# Side-chain replacements in a minibinder against a DUF982 protein

The target is a DUF982 domain-containing protein from Fererhizobium litorale.

Target sequence: MVLKVWDSPVVFVDGKGIETITSTSSALRYLIENWAPDCGPLHLMAREVCMDVLEDLADREDARAAFVAAIEELGGTLMQ

Starting binder sequence: NEKEKKKKVLKKIFRIFKKYFERKLERMKKALEESGEEDKEREELELNSFIFMYKKAKKYFKKKIKEV

Modelled complex:
């Protein structure tokens, strides 16, 4: 699995503390591990974008933007 | 001006989602055109589900941008 490292990390606070996500693969892992049955559309969209990026069908920075949106949807507090 | 920065960021993210959606939609439509009879029903359901997800995401983005 290719990491697809981003130019700038996403740093945010969730229920477990401060999280730092630096790559598309790490973001996808986070989304899967923090999935809930009533997740919103941005969570699902971010997973789709991340999977496409890992298959070289989308730009890695698109996955970063989608992940930021998903974190805001989940109620996470973005630090950067 | 923090509000304007956040609104600008949200609009950029929405533009990225729209571009991604359009590209993926084209790929899914092409796959459906090229699919055999066995796969056509499944692929049509997947296409419709993707469109539905995008409509919900678009509504959410418009709401969030408005709230800023």
């Amino acid at each position: 699995m290719v990491l697809k490292v981003w130019d700038s990390p996403v740093v945010f606070v969730d229920g477990k503390g401060i999280e730092t996500i630096t790559s598309t693969s790490s973001a996808l892992r986070y989304l899967i591990e923090n999935w809930a049955p009533d997740c919103g559309p941005l969570h699902l969209m971010a997973r789709e974008v991340c999977m496409d990026v890992l298959e070289d069908l989308a730009d890695r920075e698109d996955a970063r933007a989608a992940f930021v949106a998903a974190i805001e949807e989940l109620g996470g507090t973005l630090m950067q | 001006n923090e509000k304007e920065k956040k609104k600008k960021v949200l609009k950029k993210i929405f533009r990225i989602f729209k571009k991604y959606f359009e590209r993926k939609l084209e790929r899914m439509k092409k796959a459906l055109e090229e699919s055999g009879e066995e796969d056509k029903e499944r692929e049509e359901l997947e296409l419709n589900s993707f469109i539905f997800m995008y409509k919900k995401a678009k509504k959410y983005f418009k709401k969030k941008i408005k709230e800023v």

All structures and binding outcomes described here are computational predictions, and none has been measured.

1. Replacing two residues in the binder's first helix, I16Y and K24Y, makes the modelled interaction weaker. Both replacements introduce a bulky aromatic ring, and the second also removes a positive charge. Neither the starting design nor this variant has a reliably predicted position on the target, so contacts cannot explain the difference. The starting design remains the baseline.

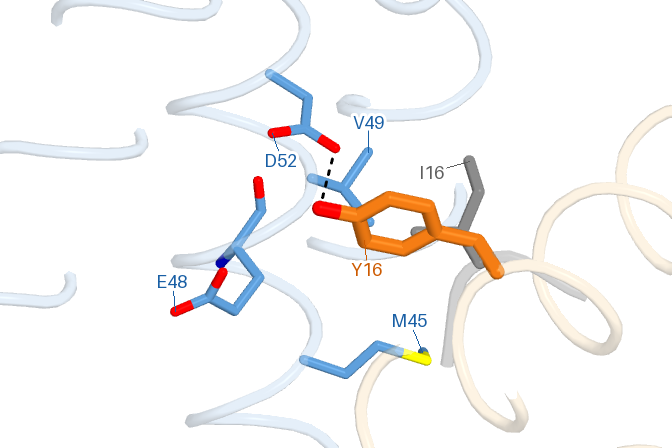
I16Y near target Met45, Glu48, Val49 and Asp52, with the old binder laid onto the new pose; in the close-ups the old side chain is gray, the new one orange and target residues blue. In every panel, a dashed line is a polar contact in that particular model; only those that persist from model to model count as bonds in the text.

2. With I16V and R27M, the modelled interaction is again weaker. Valine shortens one hydrophobic side chain in the first helix, while methionine takes the charge from another position along it. The binder's placement is still uncertain, and the loss cannot be assigned to either replacement. Both are dropped.

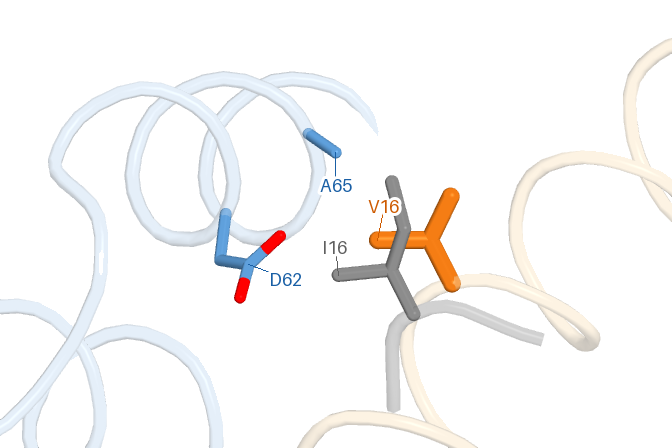
I16V beside target Asp62 and Ala65.

3. The pair L10F and Y60I leaves the modelled interaction about the same. The first helix gains an aromatic ring and the second loses one, but no dependable binding arrangement emerges. The baseline is unchanged.

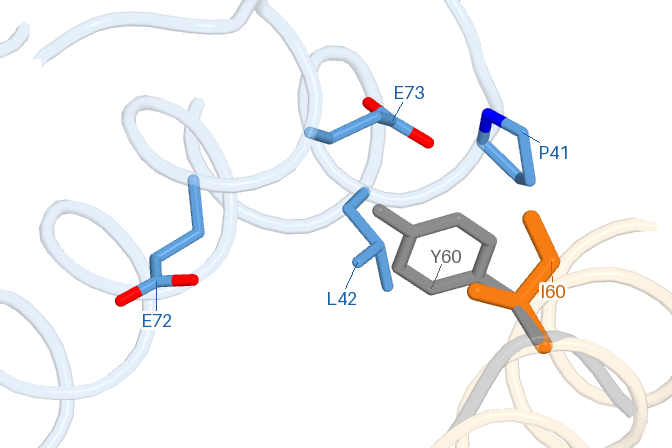
Y60I with target Pro41, Leu42, Glu72 and Glu73.

4. Y60W, in the second helix, makes the modelled interaction much stronger. With tyrosine here the binder had no well-defined placement; it now has one, in which Trp60 lies against target Leu42, Glu72 and Glu73. The broad indole ring plausibly covers both the leucine and the nonpolar stems of the glutamates, a span that tyrosine, or the isoleucine of trial 3, may be too small to bridge. This design becomes the baseline.

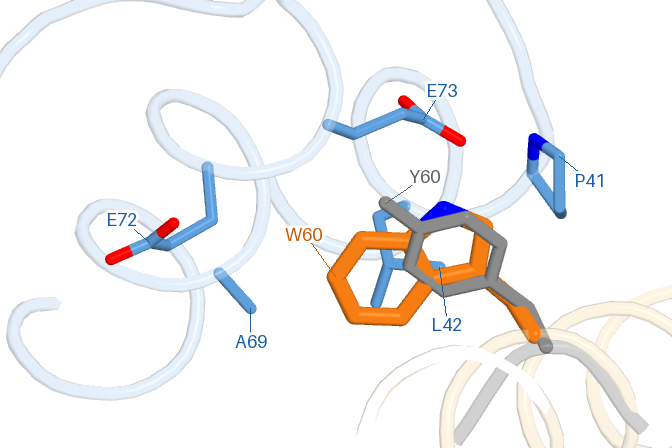
Y60W among target Pro41, Leu42, Ala69, Glu72 and Glu73.

5. After A57V, the modelled interaction is essentially unchanged. Binder Ala57, about a helical turn from Trp60, touches target Leu42, and the larger valine also reaches Pro41 and Met45. Meanwhile binder Phe61 loses contact with target Ala69, so the local gain may be offset nearby. The baseline keeps alanine.

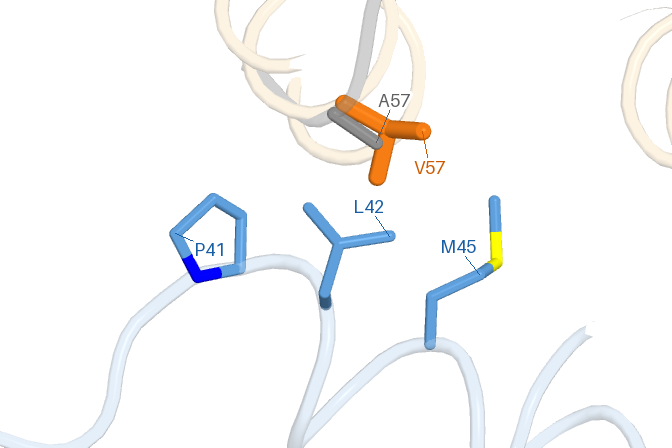
A57V facing target Pro41, Leu42 and Met45.

6. Together, I16L and K56S weaken the modelled interaction sharply. In the baseline, binder Ile16 rests on target Asp62 and Ala65, and binder Lys56 lies along target Pro41. The variant can no longer be placed with confidence. Leucine branches differently from isoleucine and serine is far shorter than lysine, but the trial does not separate their effects. Neither is kept.

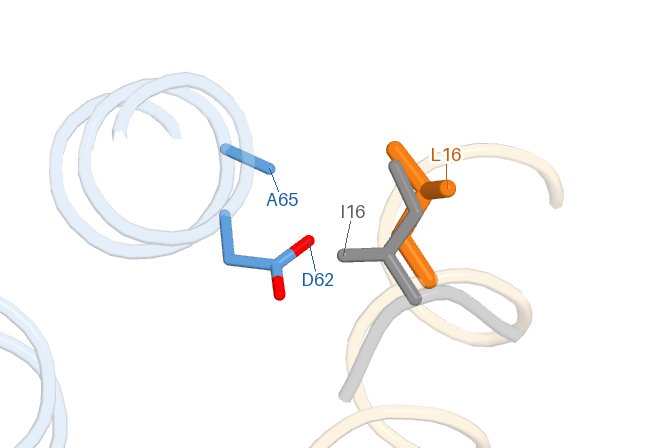
I16L next to target Asp62 and Ala65.

7. The modelled interaction is much weaker with K6R, in the first helix. Binder Lys6 forms a salt bridge with target Glu72, and arginine preserves it. The contact that disappears is a distant one, between binder Lys24 and target Glu48. This may reflect a small shift of the helix, but the contacts do not account for so large a loss. Lysine stays.

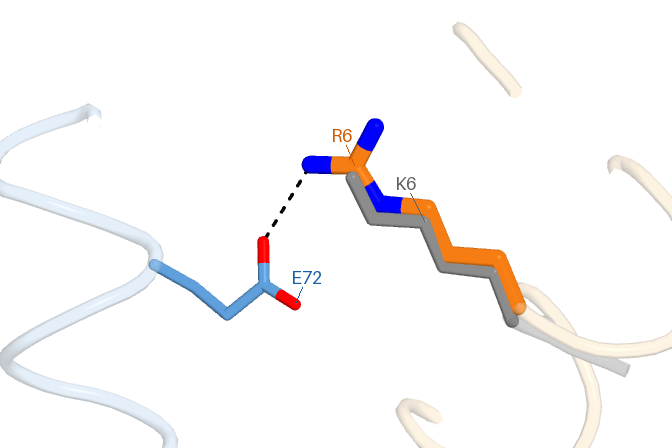
K6R and target Glu72.

8. Combining Y20F in the first helix with K56G in the second strengthens the modelled interaction. Binder Tyr20 sits against target Met45, Val49, Asp52 and Ala58, and hydrogen-bonds to Asp52. Phenylalanine gives up that bond, keeps the same neighbours and adds Glu48, which suggests that the ring matters more than the hydroxyl. Gly56 only grazes target Pro41, so close contact from this position appears dispensable. Elsewhere, binder Arg27 now meets target Leu57 and binder Phe50 meets target Glu48, while binder Ile13, Ile16 and Phe17 lose touch with target Val68, Ala65 and Leu42, respectively. The gain belongs to the pair, and both replacements enter the baseline.

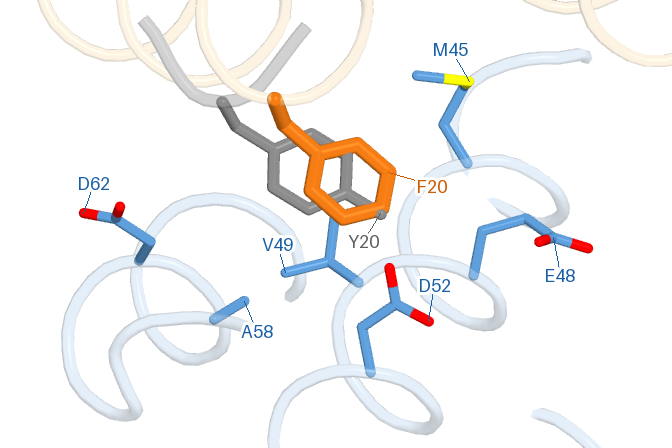
Y20F surrounded by target Met45, Glu48, Val49, Asp52, Ala58 and Asp62.

9. F20V with F50K produces a far weaker modelled interaction. Binder Phe20 covers the patch running from target Met45 to Ala58, and binder Phe50, on the second helix, lies against target Met45 and Glu48. With both rings gone, the binder has no dependable placement. Valine is probably too small for the patch, and lysine may cover methionine poorly despite the nearby acid, although either replacement could be responsible. The baseline retains both phenylalanines.

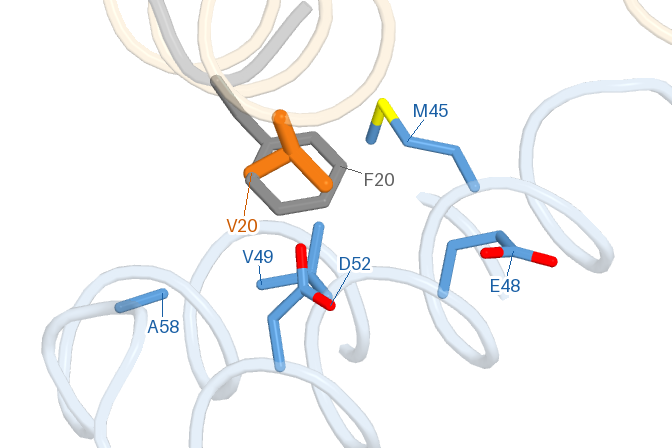
F20V with target Met45, Glu48, Val49, Asp52 and Ala58.

10. F61M, in the second helix, greatly weakens the modelled interaction. Methionine touches target Leu42 just as phenylalanine does, but the wider interface rearranges. Binder Ile13 gains contact with target Ala69, binder Phe17 regains target Leu42, and binder Lys19 forms a salt bridge with target Asp62. At the same time, binder Phe50 comes away from target Met45 and Glu48. The rigid ring at position 61 may help set the binder's orientation in a way a flexible chain cannot. Phe61 is retained.

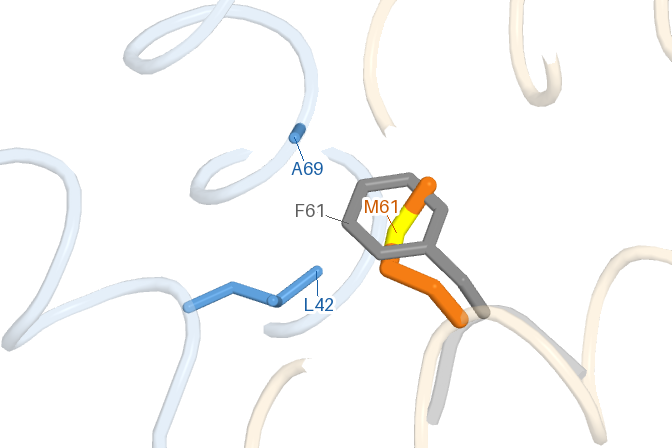
F61M near target Leu42 and Ala69.

11. With F50W, the modelled interaction becomes much weaker. Phenylalanine fits against target Met45 and Glu48, whereas the tryptophan variant has no reliable placement. The larger ring may crowd the interface or disturb the binder's own helices. Read with trial 9, this suggests that position 50 is sensitive to side-chain shape, and that the enlargement which helps at position 60 is no general rule. The baseline stands.

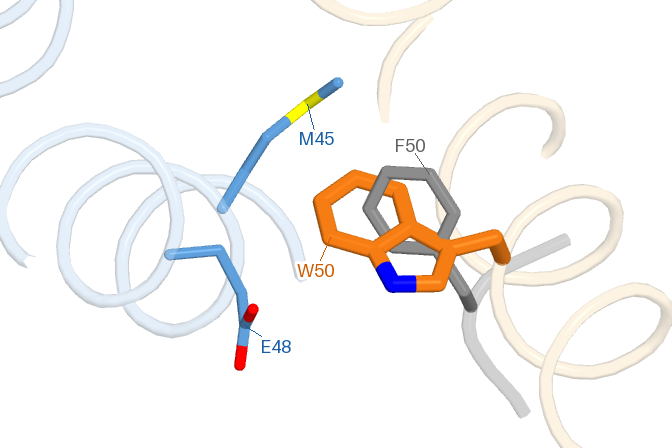
F50W beside target Met45 and Glu48.

12. The replacements F17L and A57V yield a stronger modelled interaction. Binder Phe17 contacts target Met45, Ala66 and Ala69; the smaller leucine keeps Met45 and Ala66. Binder Ala57, which in this baseline only brushes target Pro41, Leu42 and Met45, gives way to a valine that sits firmly against them. Binder Ile13 and Ile16 also recover their contacts with target Val68 and Ala65. Trimming one helix while filling out the other may let the binder seat more evenly. A57V alone made little difference in trial 5, but on an earlier baseline, so neither replacement can take sole credit. Both are carried forward.

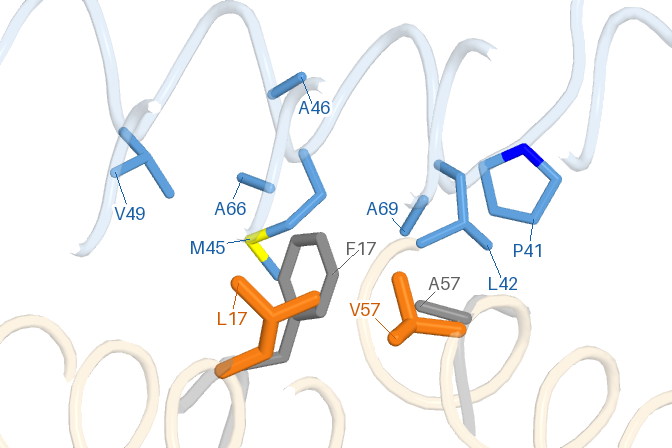
F17L and A57V with target Pro41, Leu42, Met45, Ala46, Val49, Ala66 and Ala69.

13. K6R paired with M53I leaves the modelled interaction much as it was. Arginine again preserves the salt bridge to target Glu72. In the second helix, binder Met53 reaches target Leu44, Met45 and Glu48, while the shorter isoleucine keeps only the hydrophobic partners. Binder Ile16 also loses target Ala65, and binder Lys64 loses its salt bridge to target Glu72. The large penalty of trial 7 does not recur, so the effect of K6R appears to depend on the surrounding sequence. Neither replacement is adopted.

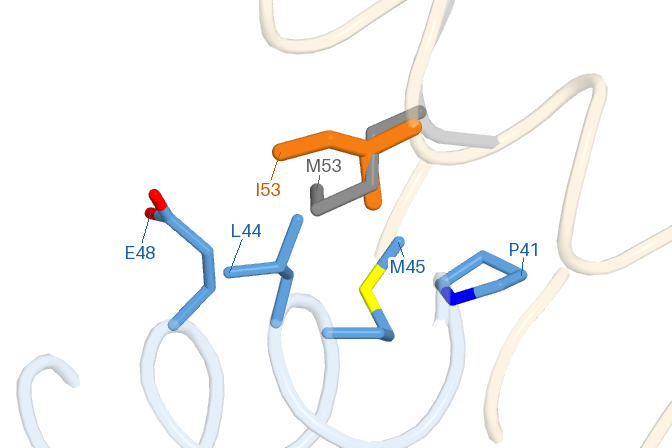
M53I near target Pro41, Leu44, Met45 and Glu48.

14. R27N has no appreciable effect on the modelled interaction. Binder Arg27 forms a salt bridge with target Asp52 and leans on target Leu57, whereas the short, neutral asparagine makes no lasting contact. These interactions seem to contribute little, perhaps because water competes for an exposed charge pair. The baseline keeps arginine.

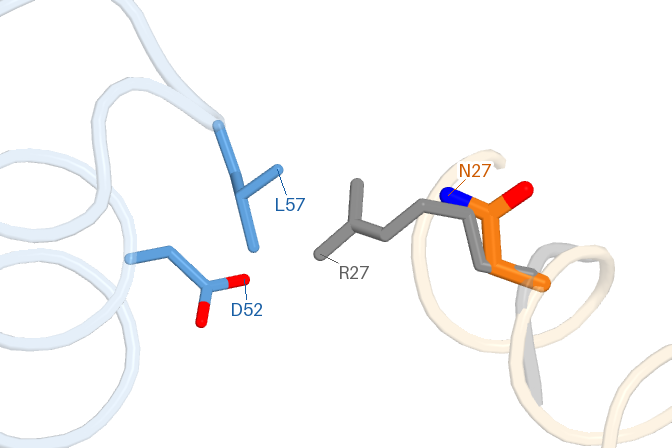
R27N with target Asp52 and Leu57.

15. The modelled interaction holds roughly steady with S49N. Neither serine nor asparagine at this second-helix position consistently touches the target, so exchanging one small polar residue for another probably leaves the interface undisturbed. Serine stays.

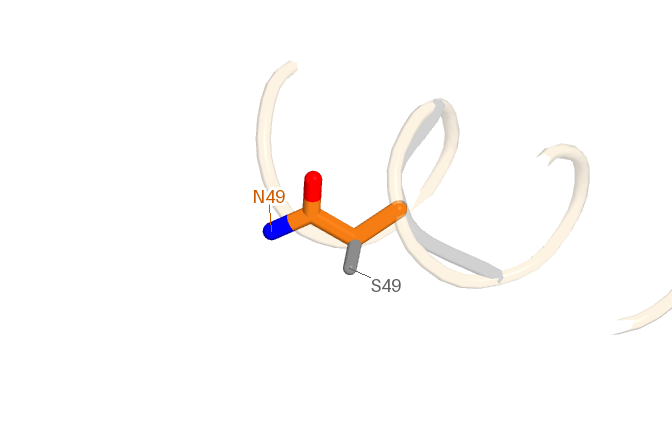
S49N, with no target residue close enough to be drawn.

16. Reversing a charge with E44K leaves the modelled interaction about level. This second-helix position has no persistent target contact with either residue. Although the target presents several acidic side chains, positive charge placed out of their reach seems to bring no benefit. The replacement is not kept.

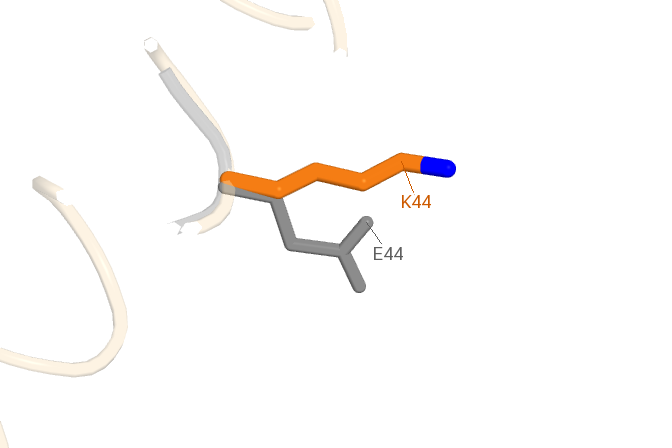
E44K, with no target residue near enough to appear.

17. L17G and V57A together make the modelled interaction far weaker. Binder Leu17 contacts target Met45 and Ala66, and binder Val57 contacts target Pro41, Leu42 and Met45. Shrinking both removes hydrophobic bulk around Met45, and the binder's placement becomes uncertain. Earlier baselines were well placed with Ala57, which casts suspicion on the glycine, a residue that can both leave a cavity and loosen a helix. Its effect is not isolated, however, and both replacements are discarded.

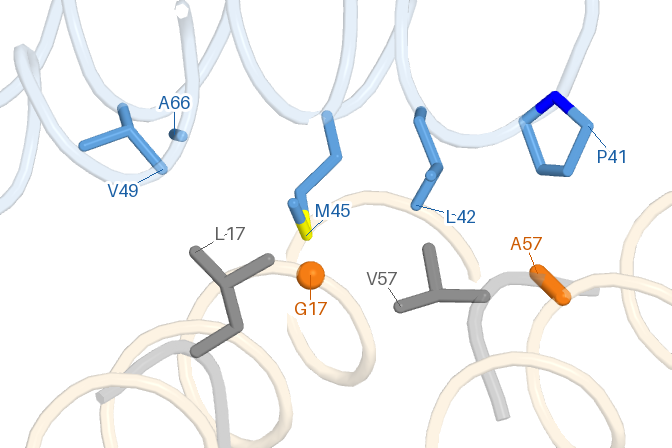
V57A and L17G with target Pro41, Leu42, Met45, Val49 and Ala66.

18. I16N weakens the modelled interaction. Binder Ile16 lies closely against target Asp62 and Ala65, while asparagine makes only glancing contact with them. An amide might seem a good partner for aspartate, but the result suggests that this spot favors nonpolar contact with the alanine and the aspartate's stem. Isoleucine is retained.

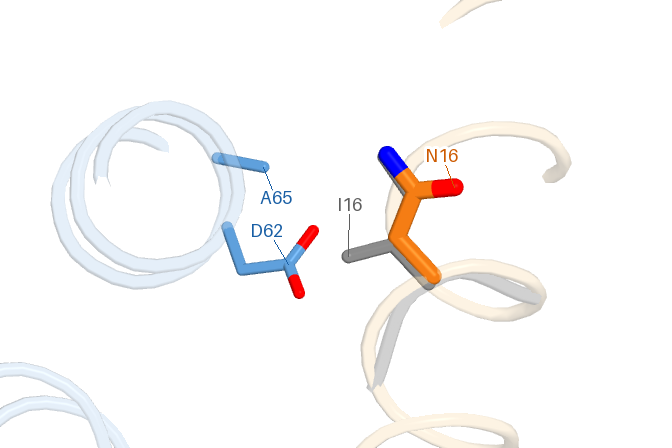
I16N beside target Asp62 and Ala65.

The best design overall is the baseline set in trial 12, which carries F17L, Y20F, K56G, A57V and Y60W. Its modelled interaction is much stronger than that of the starting design, and its interface is predicted with confidence.

Final binder sequence: NEKEKKKKVLKKIFRILKKFFERKLERMKKALEESGEEDKEREELELNSFIFMYKGVKKWFKKKIKEV

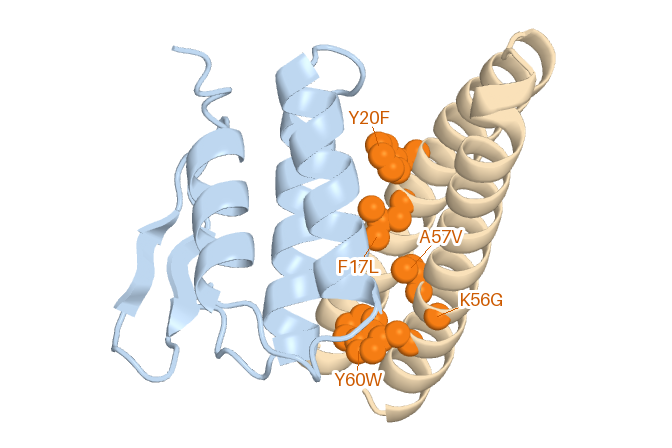
The final complex, with the target in pale blue, the binder in pale orange and the side chains that differ from the start as orange spheres.

The predictions favor a binder whose two helices cover the hydrophobic surface around target Leu42 and Met45 with closely fitted side chains. On the second helix, this means tryptophan at position 60, spanning target Leu42, Glu72 and Glu73, and phenylalanine at 61. Val57, Met53 and Tyr54 complete the cover over target Met45. On the first helix, it means an aromatic ring at 20, with no apparent need for a hydroxyl, a medium-sized hydrophobic residue such as leucine at 17, and isoleucine at 13 and 16 against target Ala65. Every variant that altered Ile16, alone or in a pair, is predicted to bind more weakly.

Binder Lys6 and Lys64 pair with target Glu72, and binder Lys24 and Arg27 with target Asp52, with Lys24 also reaching Glu48. Lysine is the safer choice at 6, whereas the charge at 27 appears optional, and the replacements at 44 and 49 make little difference. The predictions argue against shrinking the hydrophobic side chains at 17 and 57 together, placing asparagine at 16 or substituting methionine at 61. They also favor leaving Phe50 alone: although it is not among the final design's main contacts, both variants that replaced it lost their defined placement on the target.